# A nanobody against a YCII-related domain

The target is a YCII-related domain-containing protein from Micrococcales, possibly a single domain of the full protein.

Target sequence: MIAVIASFTDDPARLELRPRHRERLVELHEQGLVVAAGPFGDQSGSLVLFDTDDLDEVRAAIDADPYYSAPGVTVETIQPWSIIAGAIG

Starting nanobody (VHH): EVKLVESGGGLVQPGGSLRLSCAASGFTVSLSIMGWYRQTPGKQRDLVADIKADGTTNYGDSVKGRFTISRDNTKNTVYLQMNSLKPEDTAVYYCARRRIKGGLEIFYWGQGTQVTVSS

Computed backbone of the complex, before any changes:
């Protein structure tokens, strides 16, 4: 799996794009590319877990989503991640 | 559900051309590793060409300069333009989606389309 972490600032452009971003995350989950996605509890950023080992798929998904290039959104982390304990989904 | 449908195969003379199409559903082609593979009876499926999500292409040595992989993201479709066809290109051609997860390669295959290059 690959973890993507974004950070947010208060910008109207981010909030305007958020509904379509959330719809895209649901679509990618239904297609099996995203296993889980959501904001941090303090709303300072987000985590998306991609069900792939291929960075190209993750980067393509980020590049295709205007939310990740909007003012007020910064992609902080794109890293391989593995479950050692527990289960997701 | 992942579905891949190949078309455009047929009989062609040496030196001729064909264009194969692969219509995909259940996933997004532009976010995926897509490829064309070919198989003759009794042999393994060999890579002909692939295209990564970033658009980077790779070709098998025997088809370089003659075949071109491409995609139309608005149609969710992958193509193989085959030029200067030789009898050695005769095979069943398969469209594939390749995923890499859990340290494994996972392939989703179409049904295949026959290409025959003969006088």
């Amino acid at each position: 799996m690959i973890a993507v972490i974004a950070s947010f600032t208060d910008d109207p452009a981010r909030l305007e794009l958020r509904p379509r971003h959330r719809e895209r995350l649901v679509e990618l989950h239904e297609q099996g590319l995203v296993v889980a996605a959501g904001p941090f509890g303090d709303q300072s950023g987000s985590l998306v877990l991609f069900d792939t080992d291929d960075l190209d798929e993750v980067r393509a998904a980020i590049d295709a989503d205007p939310y990740y290039s909007a003012p007020g959104v910064t992609v902080e982390t794109i890293q391989p991640w593995s479950i050692i304990a527990g289960a997701i989904g | 559900e992942v579905k891949l449908v190949e078309s455009g195969g047929g009989l062609v003379q040496p030196g001729g051309s064909l264009r194969l199409s692969c219509a995909a559903s259940g996933f997004t082609v532009s976010l995926s590793i897509m490829g064309w593979y070919r198989q003759t009876p009794g042999k393994q499926r060999d890579l002909v060409a692939d295209i990564k999500a970033d658009g980077t292409t790779n070709y098998g040595d025997s088809v370089k300069g003659r075949f071109t992989i491409s995609r139309d993201n608005t149609k969710n479709t992958v193509y193989l333009q085959m030029n200067s066809l030789k009898p050695e290109d005769t095979a069943v051609y398969y469209c594939a989606r390749r995923r890499i997860k859990g340290g494994l390669e996972i392939f989703y295959w179409g049904q295949g389309t026959q290409v025959t290059v003969s006088s």

Numbering is sequential along each chain and follows no antibody scheme. All structures and effects described here are computed predictions of the binding interface, not measurements.

The target's site combines an acidic stretch, Asp51 to Glu57, with a neighboring surface that includes Gln31, Leu33, Ala60 and Ala61. The nanobody meets it with three loops, CDR1, CDR2 and CDR3. Each mutant is made from the best nanobody so far, called the working design, and is compared with it.

## CDR1 and the CDR3 contacts

The first mutant changes leucine 31 to methionine, arginine 99 to asparagine and lysine 101 to glycine. Leu31 rests against target Ala60 and Ala61, Arg99 hydrogen-bonds to the backbone of target Asp51, and Lys101 forms a salt bridge with that aspartate. Together the mutations make for a far worse predicted binder. No reliable pose emerges, and the blame cannot be divided among them.

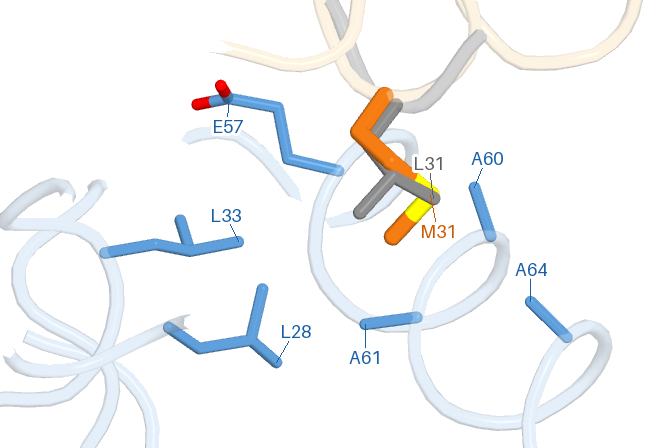
Leucine 31 to methionine on the earlier pose, with the old side chain gray, the new one orange and target residues, including Ala60 and Ala61, blue. Dashes in these pictures mark polar contacts in a single prediction; some don't hold up in repeat predictions, and the text doesn't count them.

Serine 30 to lysine alters a residue that only grazes target Ala60. This mutant is expected to fall short of the working design. Its placement is uncertain, and so faint an original contact does not explain the loss.

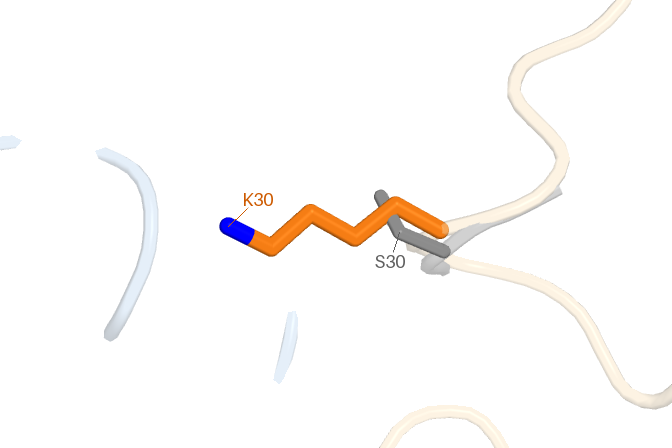
Serine 30 to lysine, with no target residue near enough to draw.

Arginine 99 to tyrosine replaces a hydrogen-bond partner of the target's Asp51 backbone. As a result, much predicted affinity is lost. The mutant finds no convincing pose, perhaps because a rigid ring cannot reach the backbone as flexible arginine does.

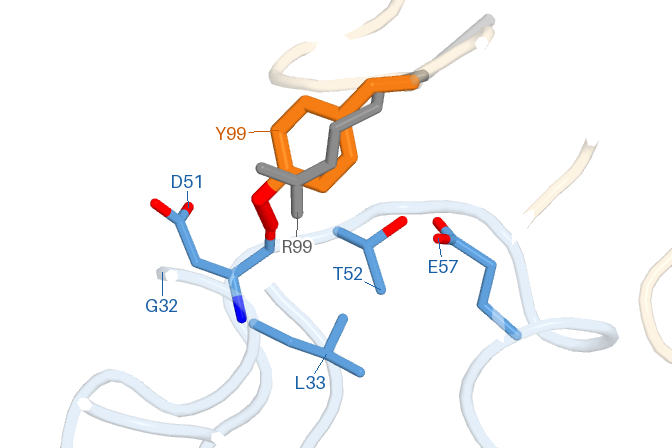
Arginine 99 to tyrosine, near target Gly32, Asp51 and Glu57.

Lysine 101 to proline exchanges the side chain paired with target Asp51. It makes for a much poorer binder in the prediction, with no dependable pose. Proline lacks the positive charge and also restricts the backbone, so either effect could be responsible.

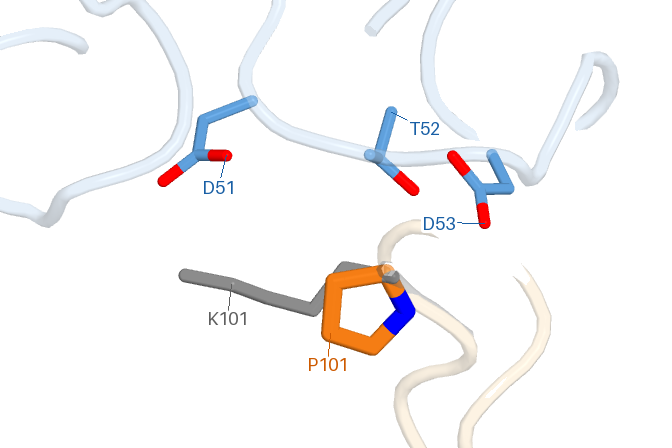
Lysine 101 to proline on the earlier pose, beside target Asp51, Thr52 and Asp53.

Arginine 98 to leucine comes with glycine 102 to arginine. Arg98 has no stable target contact, while the Gly102 backbone hydrogen-bonds to target Asp53. The mutant is expected to surpass the working design, and both mutations are carried forward. Arg102 keeps the backbone bond and adds a salt bridge to target Asp51, and binder Arg99 gains a bond to the backbone of target Gly32. The added charge seems suited to this acidic loop, but a double mutant cannot show which change matters.

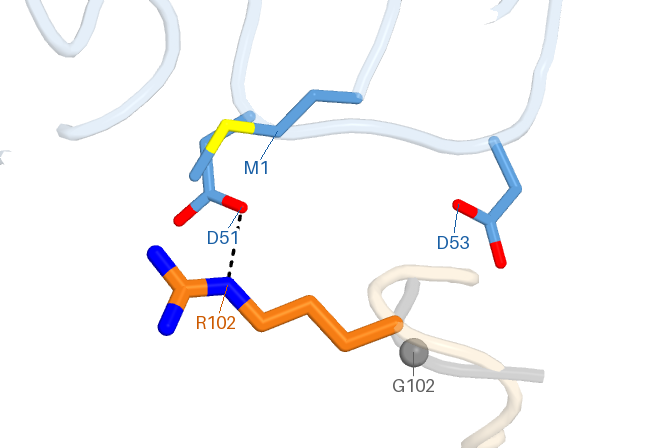
Glycine 102 to arginine, near target Met1, Asp51 and Asp53.

## Around the target's helices

Phenylalanine 27 to tyrosine adds a hydroxyl to a CDR1 ring that brushes target Gln31. Computed affinity drops sharply, and the binding geometry becomes uncertain. Phenylalanine here often supports the fold of CDR1, which a polar group might disturb.

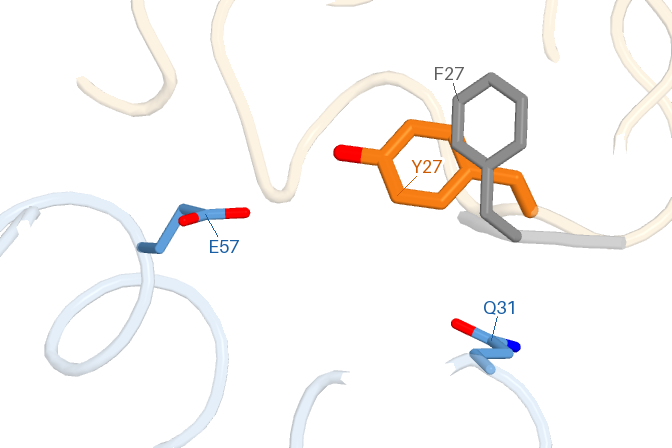
Phenylalanine 27 to tyrosine, near target Gln31 and Glu57.

In CDR2, alanine 53 to arginine changes a residue in light contact with target Asp56, Glu57 and Ala60. This makes for a far weaker modelled binder. It cannot be placed reliably, which suggests too little room for arginine despite its complementary charge.

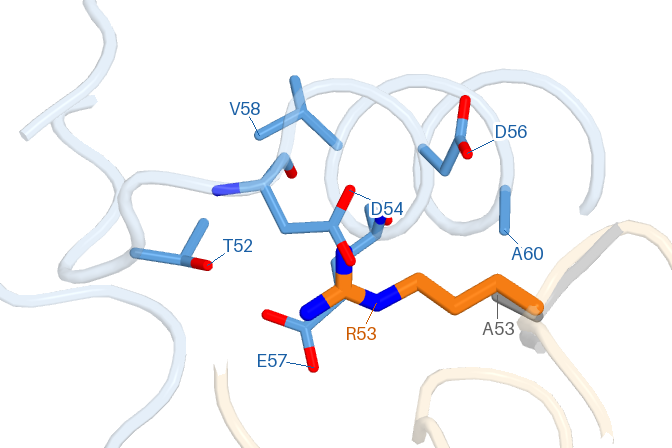
Alanine 53 to arginine on the earlier pose, near target Asp56, Glu57 and Ala60.

The next mutant combines leucine 31 to tyrosine, lysine 52 to arginine and leucine 104 to arginine. Leu31 lies against target Ala60 and Ala61, Lys52 grazes target Asp56, and Leu104 has no consistent partner. The combination is expected to outperform the working design, and replaces it. Tyr31 hydrogen-bonds to target Arg24 and extends its packing to target Leu28 and Ala64, while binder Arg97 gains a salt bridge to target Glu57. Neither new arginine holds a steady contact, though both may help through longer-range attraction to the acidic site.

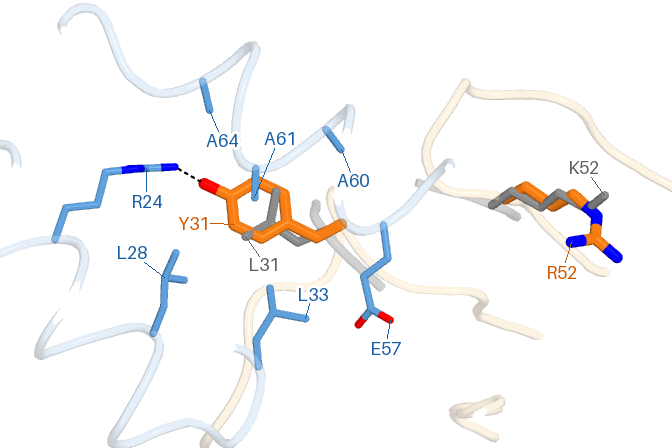
Leucine 31 to tyrosine and lysine 52 to arginine, with target Arg24, Leu28, Ala60 and Ala61.

## CDR3 on the acidic loop

Phenylalanine 27 to valine, arginine 99 to isoleucine and glycine 103 to arginine come together. Phe27 skims target Gln31, Arg99 bonds to the backbone of target Gly32 and Asp51, and the Gly103 backbone bonds to target Asp53. A great deal of predicted affinity is lost, and no clear pose remains. Isoleucine cannot make arginine's side-chain hydrogen bonds, although the other mutations may also contribute.

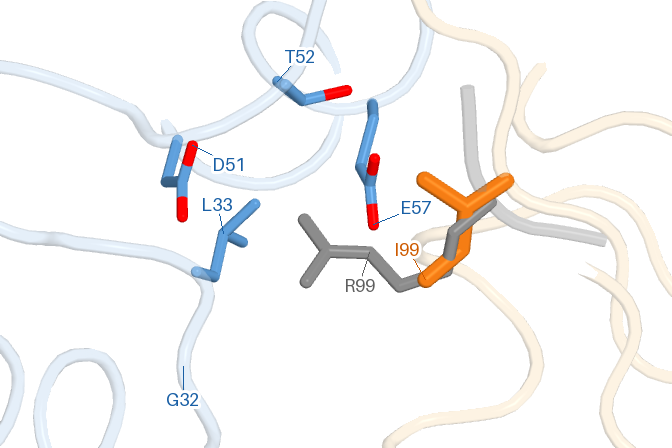
Arginine 99 to isoleucine on the earlier pose, near target Gly32 and Asp51.

Arginine 102 to glycine reverts a residue that bridges to target Asp51 and bonds through its backbone to target Asp53. Predicted binding is about unchanged, and the working design keeps arginine. Glycine retains the backbone bond, so the salt bridge appears to add little, perhaps because binder Lys101 already pairs with the same aspartate.

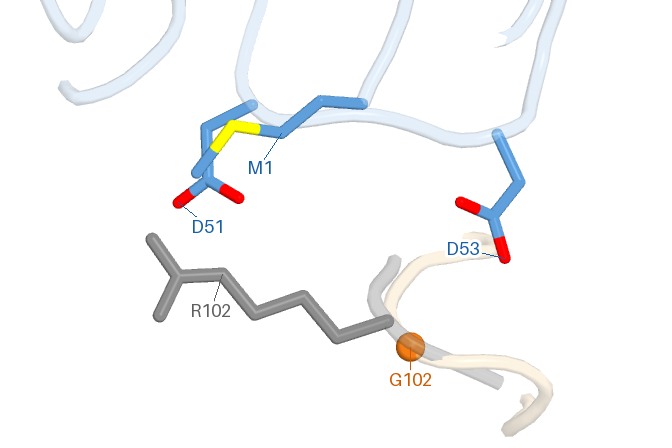
Arginine 102 to glycine, near target Met1, Asp51 and Asp53.

## CDR2 and the flanks of CDR3

Aspartate 54 to serine changes a binder carboxylate lying close to target Asp56. The mutant is expected to bind better and becomes the working design. Ser54 nestles against that aspartate, probably because repulsion between like charges is relieved. Binder Thr28 gains a backbone hydrogen bond to target Gln31, and binder Tyr31 and Ala53 settle against target Leu33 and Glu57 respectively, although binder Arg97 loses its salt bridge.

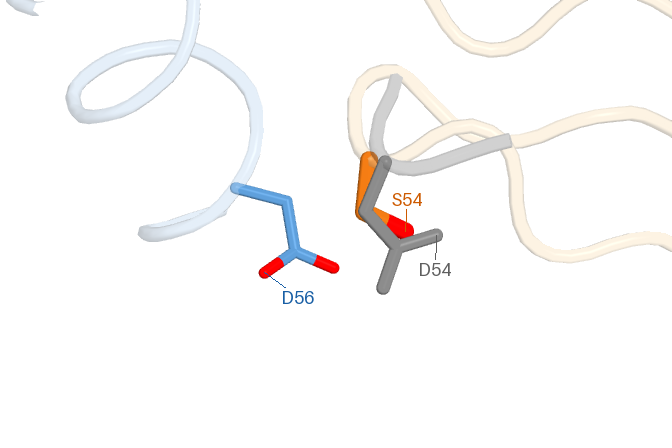
Aspartate 54 to serine, beside target Asp56.

Arginine 104 to leucine reverts a residue with no lasting target contact. Modelled affinity falls steeply. Leucine finds no steady partner either, but the pose shifts and the contacts just gained by binder Thr28, Tyr31 and Ala53 disappear. Arg104 may therefore act indirectly, through overall charge or loop shape.

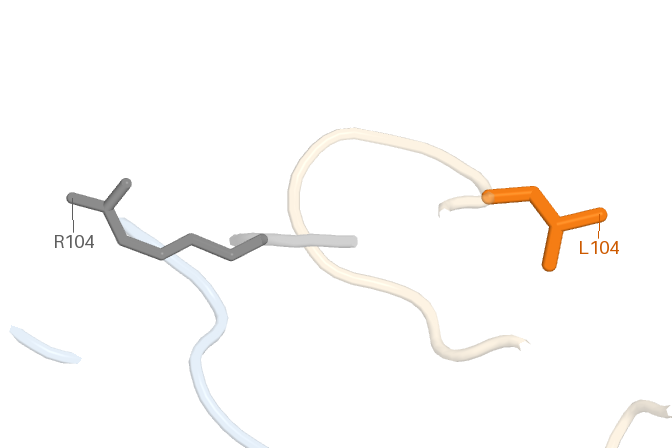
Arginine 104 to leucine, with the old binder laid onto the new pose and no target residue in range.

Leucine 98 to arginine reverts a residue that now just reaches target Glu57. This mutant is expected to trail the working design. Arg98 makes no stable contact, and binder Thr28 loses its backbone bond to target Gln31. Given the neutral reversion at position 102, Leu98 probably explains their earlier joint gain, possibly by shaping CDR3.

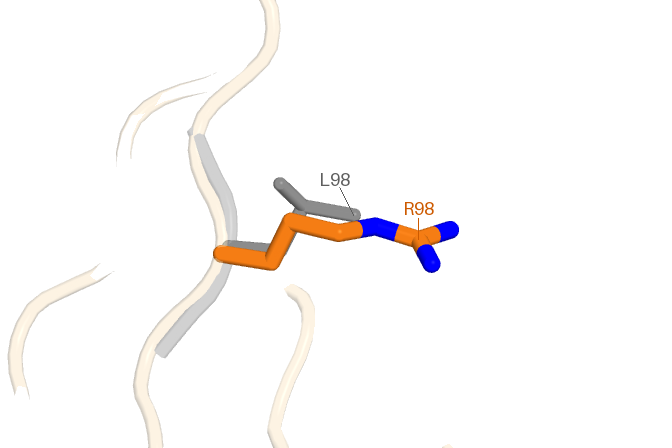
Leucine 98 to arginine, with no target residue near enough to draw.

## The nonpolar patch and the charged contacts

Tyrosine 31 to leucine replaces a ring that hydrogen-bonds to target Arg24 and covers target Leu28, Leu33, Ala60, Ala61 and Ala64. Predicted affinity is gained, and the mutation is kept. Leu31 touches only target Leu33, Ala60 and Ala61, so fit to this nonpolar patch seems to matter more than reach. The triple mutant that introduced tyrosine probably owed its gain to one or both arginines.

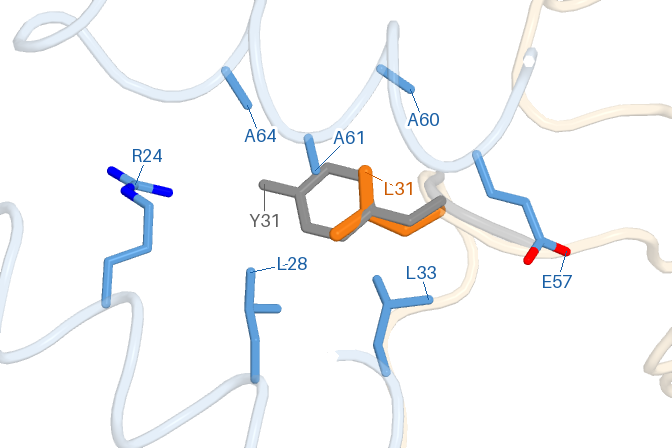
Tyrosine 31 to leucine, near target Arg24, Leu33, Ala60 and Ala61.

Leucine 31 to lysine and arginine 99 to glutamate alter, respectively, the residue on that patch and the one bonded to the backbone of target Gly32 and Asp51. They make for a far worse predicted binder, with no trustworthy pose. Lysine would bring charge onto a nonpolar surface, and glutamate cannot donate hydrogen bonds to backbone carbonyls, so either could account for the loss.

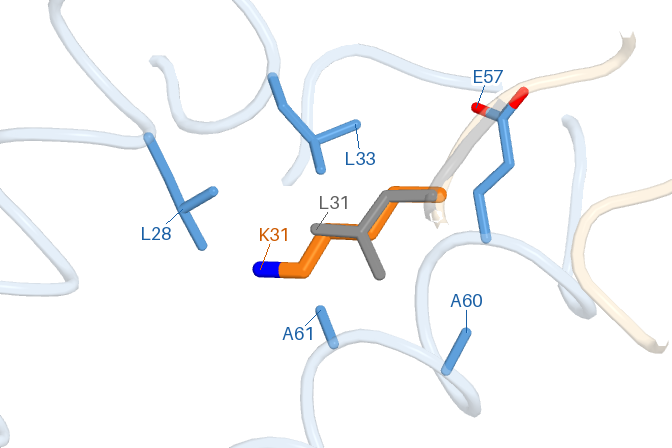
Leucine 31 to lysine on the earlier pose, near target Leu33, Ala60 and Ala61.

Another mutant carries leucine 31 to glycine, arginine 52 to threonine and arginine 102 to serine. Leu31 covers the patch, Arg52 by now forms salt bridges with target Asp54 and Asp56, and Arg102 engages target Asp51 and Asp53. The mutant is expected to fall far short of the working design. Its position on the target is unresolved, plausibly because nonpolar packing and positive charge are removed together.

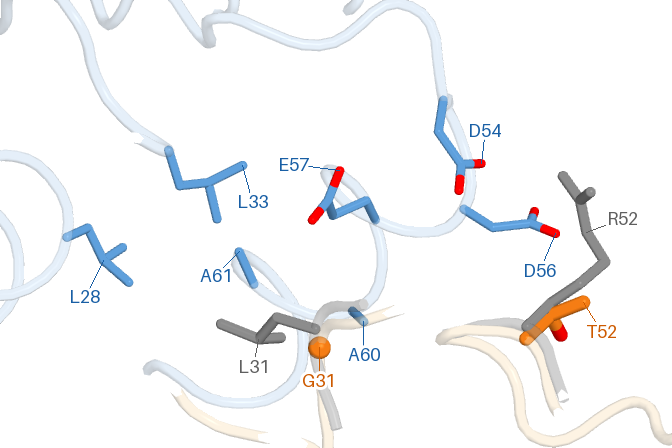
Leucine 31 to glycine and arginine 52 to threonine, with target Leu33, Asp54, Asp56 and Ala60.

Leucine 98 to lysine accompanies arginine 102 to tyrosine. Leu98 brushes target Glu57, and Arg102 contacts target Asp51 and Asp53. As a result of the pair, computed affinity is lost. Lys98 still only grazes the glutamate, while Tyr102 leans on target Met1, hydrogen-bonds to target Asp51 and keeps its backbone bond. Binder Ile100 loses its bond to target Thr52, suggesting that one or both mutations disturb the seating of CDR3.

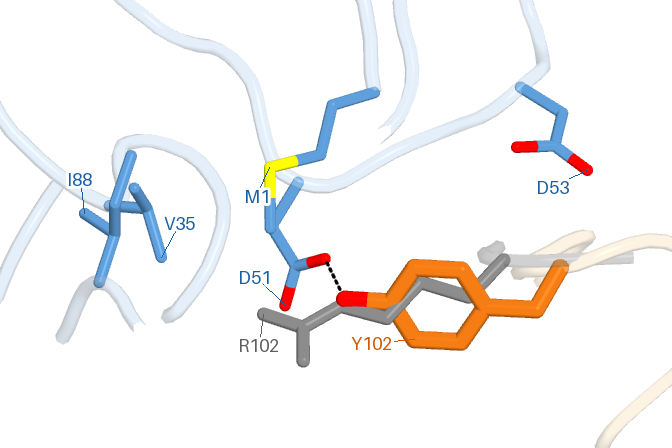
Arginine 102 to tyrosine, near target Met1, Asp51 and Asp53.

## The whole interface

The best design is the one obtained by changing tyrosine 31 to leucine, and it is predicted to bind far better than the start, in a confidently modelled pose. It differs from the starting nanobody by carrying Arg52, Ser54, Leu98, Arg102 and Arg104.

Final sequence: EVKLVESGGGLVQPGGSLRLSCAASGFTVSLSIMGWYRQTPGKQRDLVADIRASGTTNYGDSVKGRFTISRDNTKNTVYLQMNSLKPEDTAVYYCARLRIKRGREIFYWGQGTQVTVSS

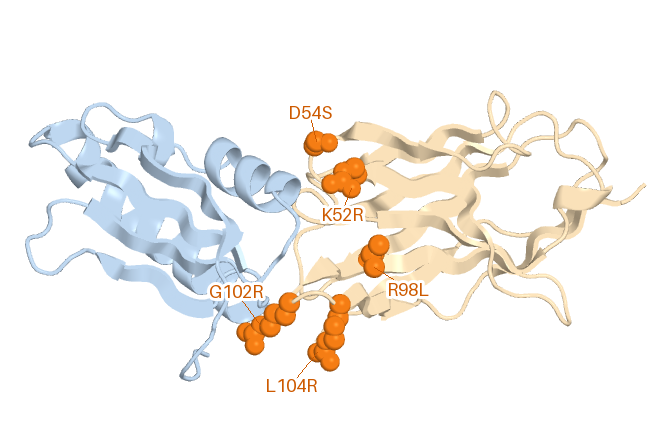
The final complex, with the target pale blue, the binder pale orange and side chains that differ from the start as orange spheres.

The predictions favor a binder whose CDR3 grips the target's acidic loop. Arg99 bonds to the target backbone, Lys101 pairs with target Asp51, and binder positions 100, 102 and 103 supply backbone hydrogen bonds. Position 102 accepts arginine or glycine, whereas leucine at 98 and arginine at 104 are preferred despite making little direct contact.

In CDR1, the favored arrangement has Thr28 bonded to target Gln31, leucine at 31 on the nonpolar patch, and Phe27 and Ser30 retained. In CDR2, it has a small residue at 53 and a neutral one at 54, with Arg52 facing the target's aspartates, although that arginine is never tested alone. The predictions argue against negative charge opposite the acidic stretch, proline at 101, replacement of Arg99, and positive charge added indiscriminately, as at binder positions 30, 53 and 98.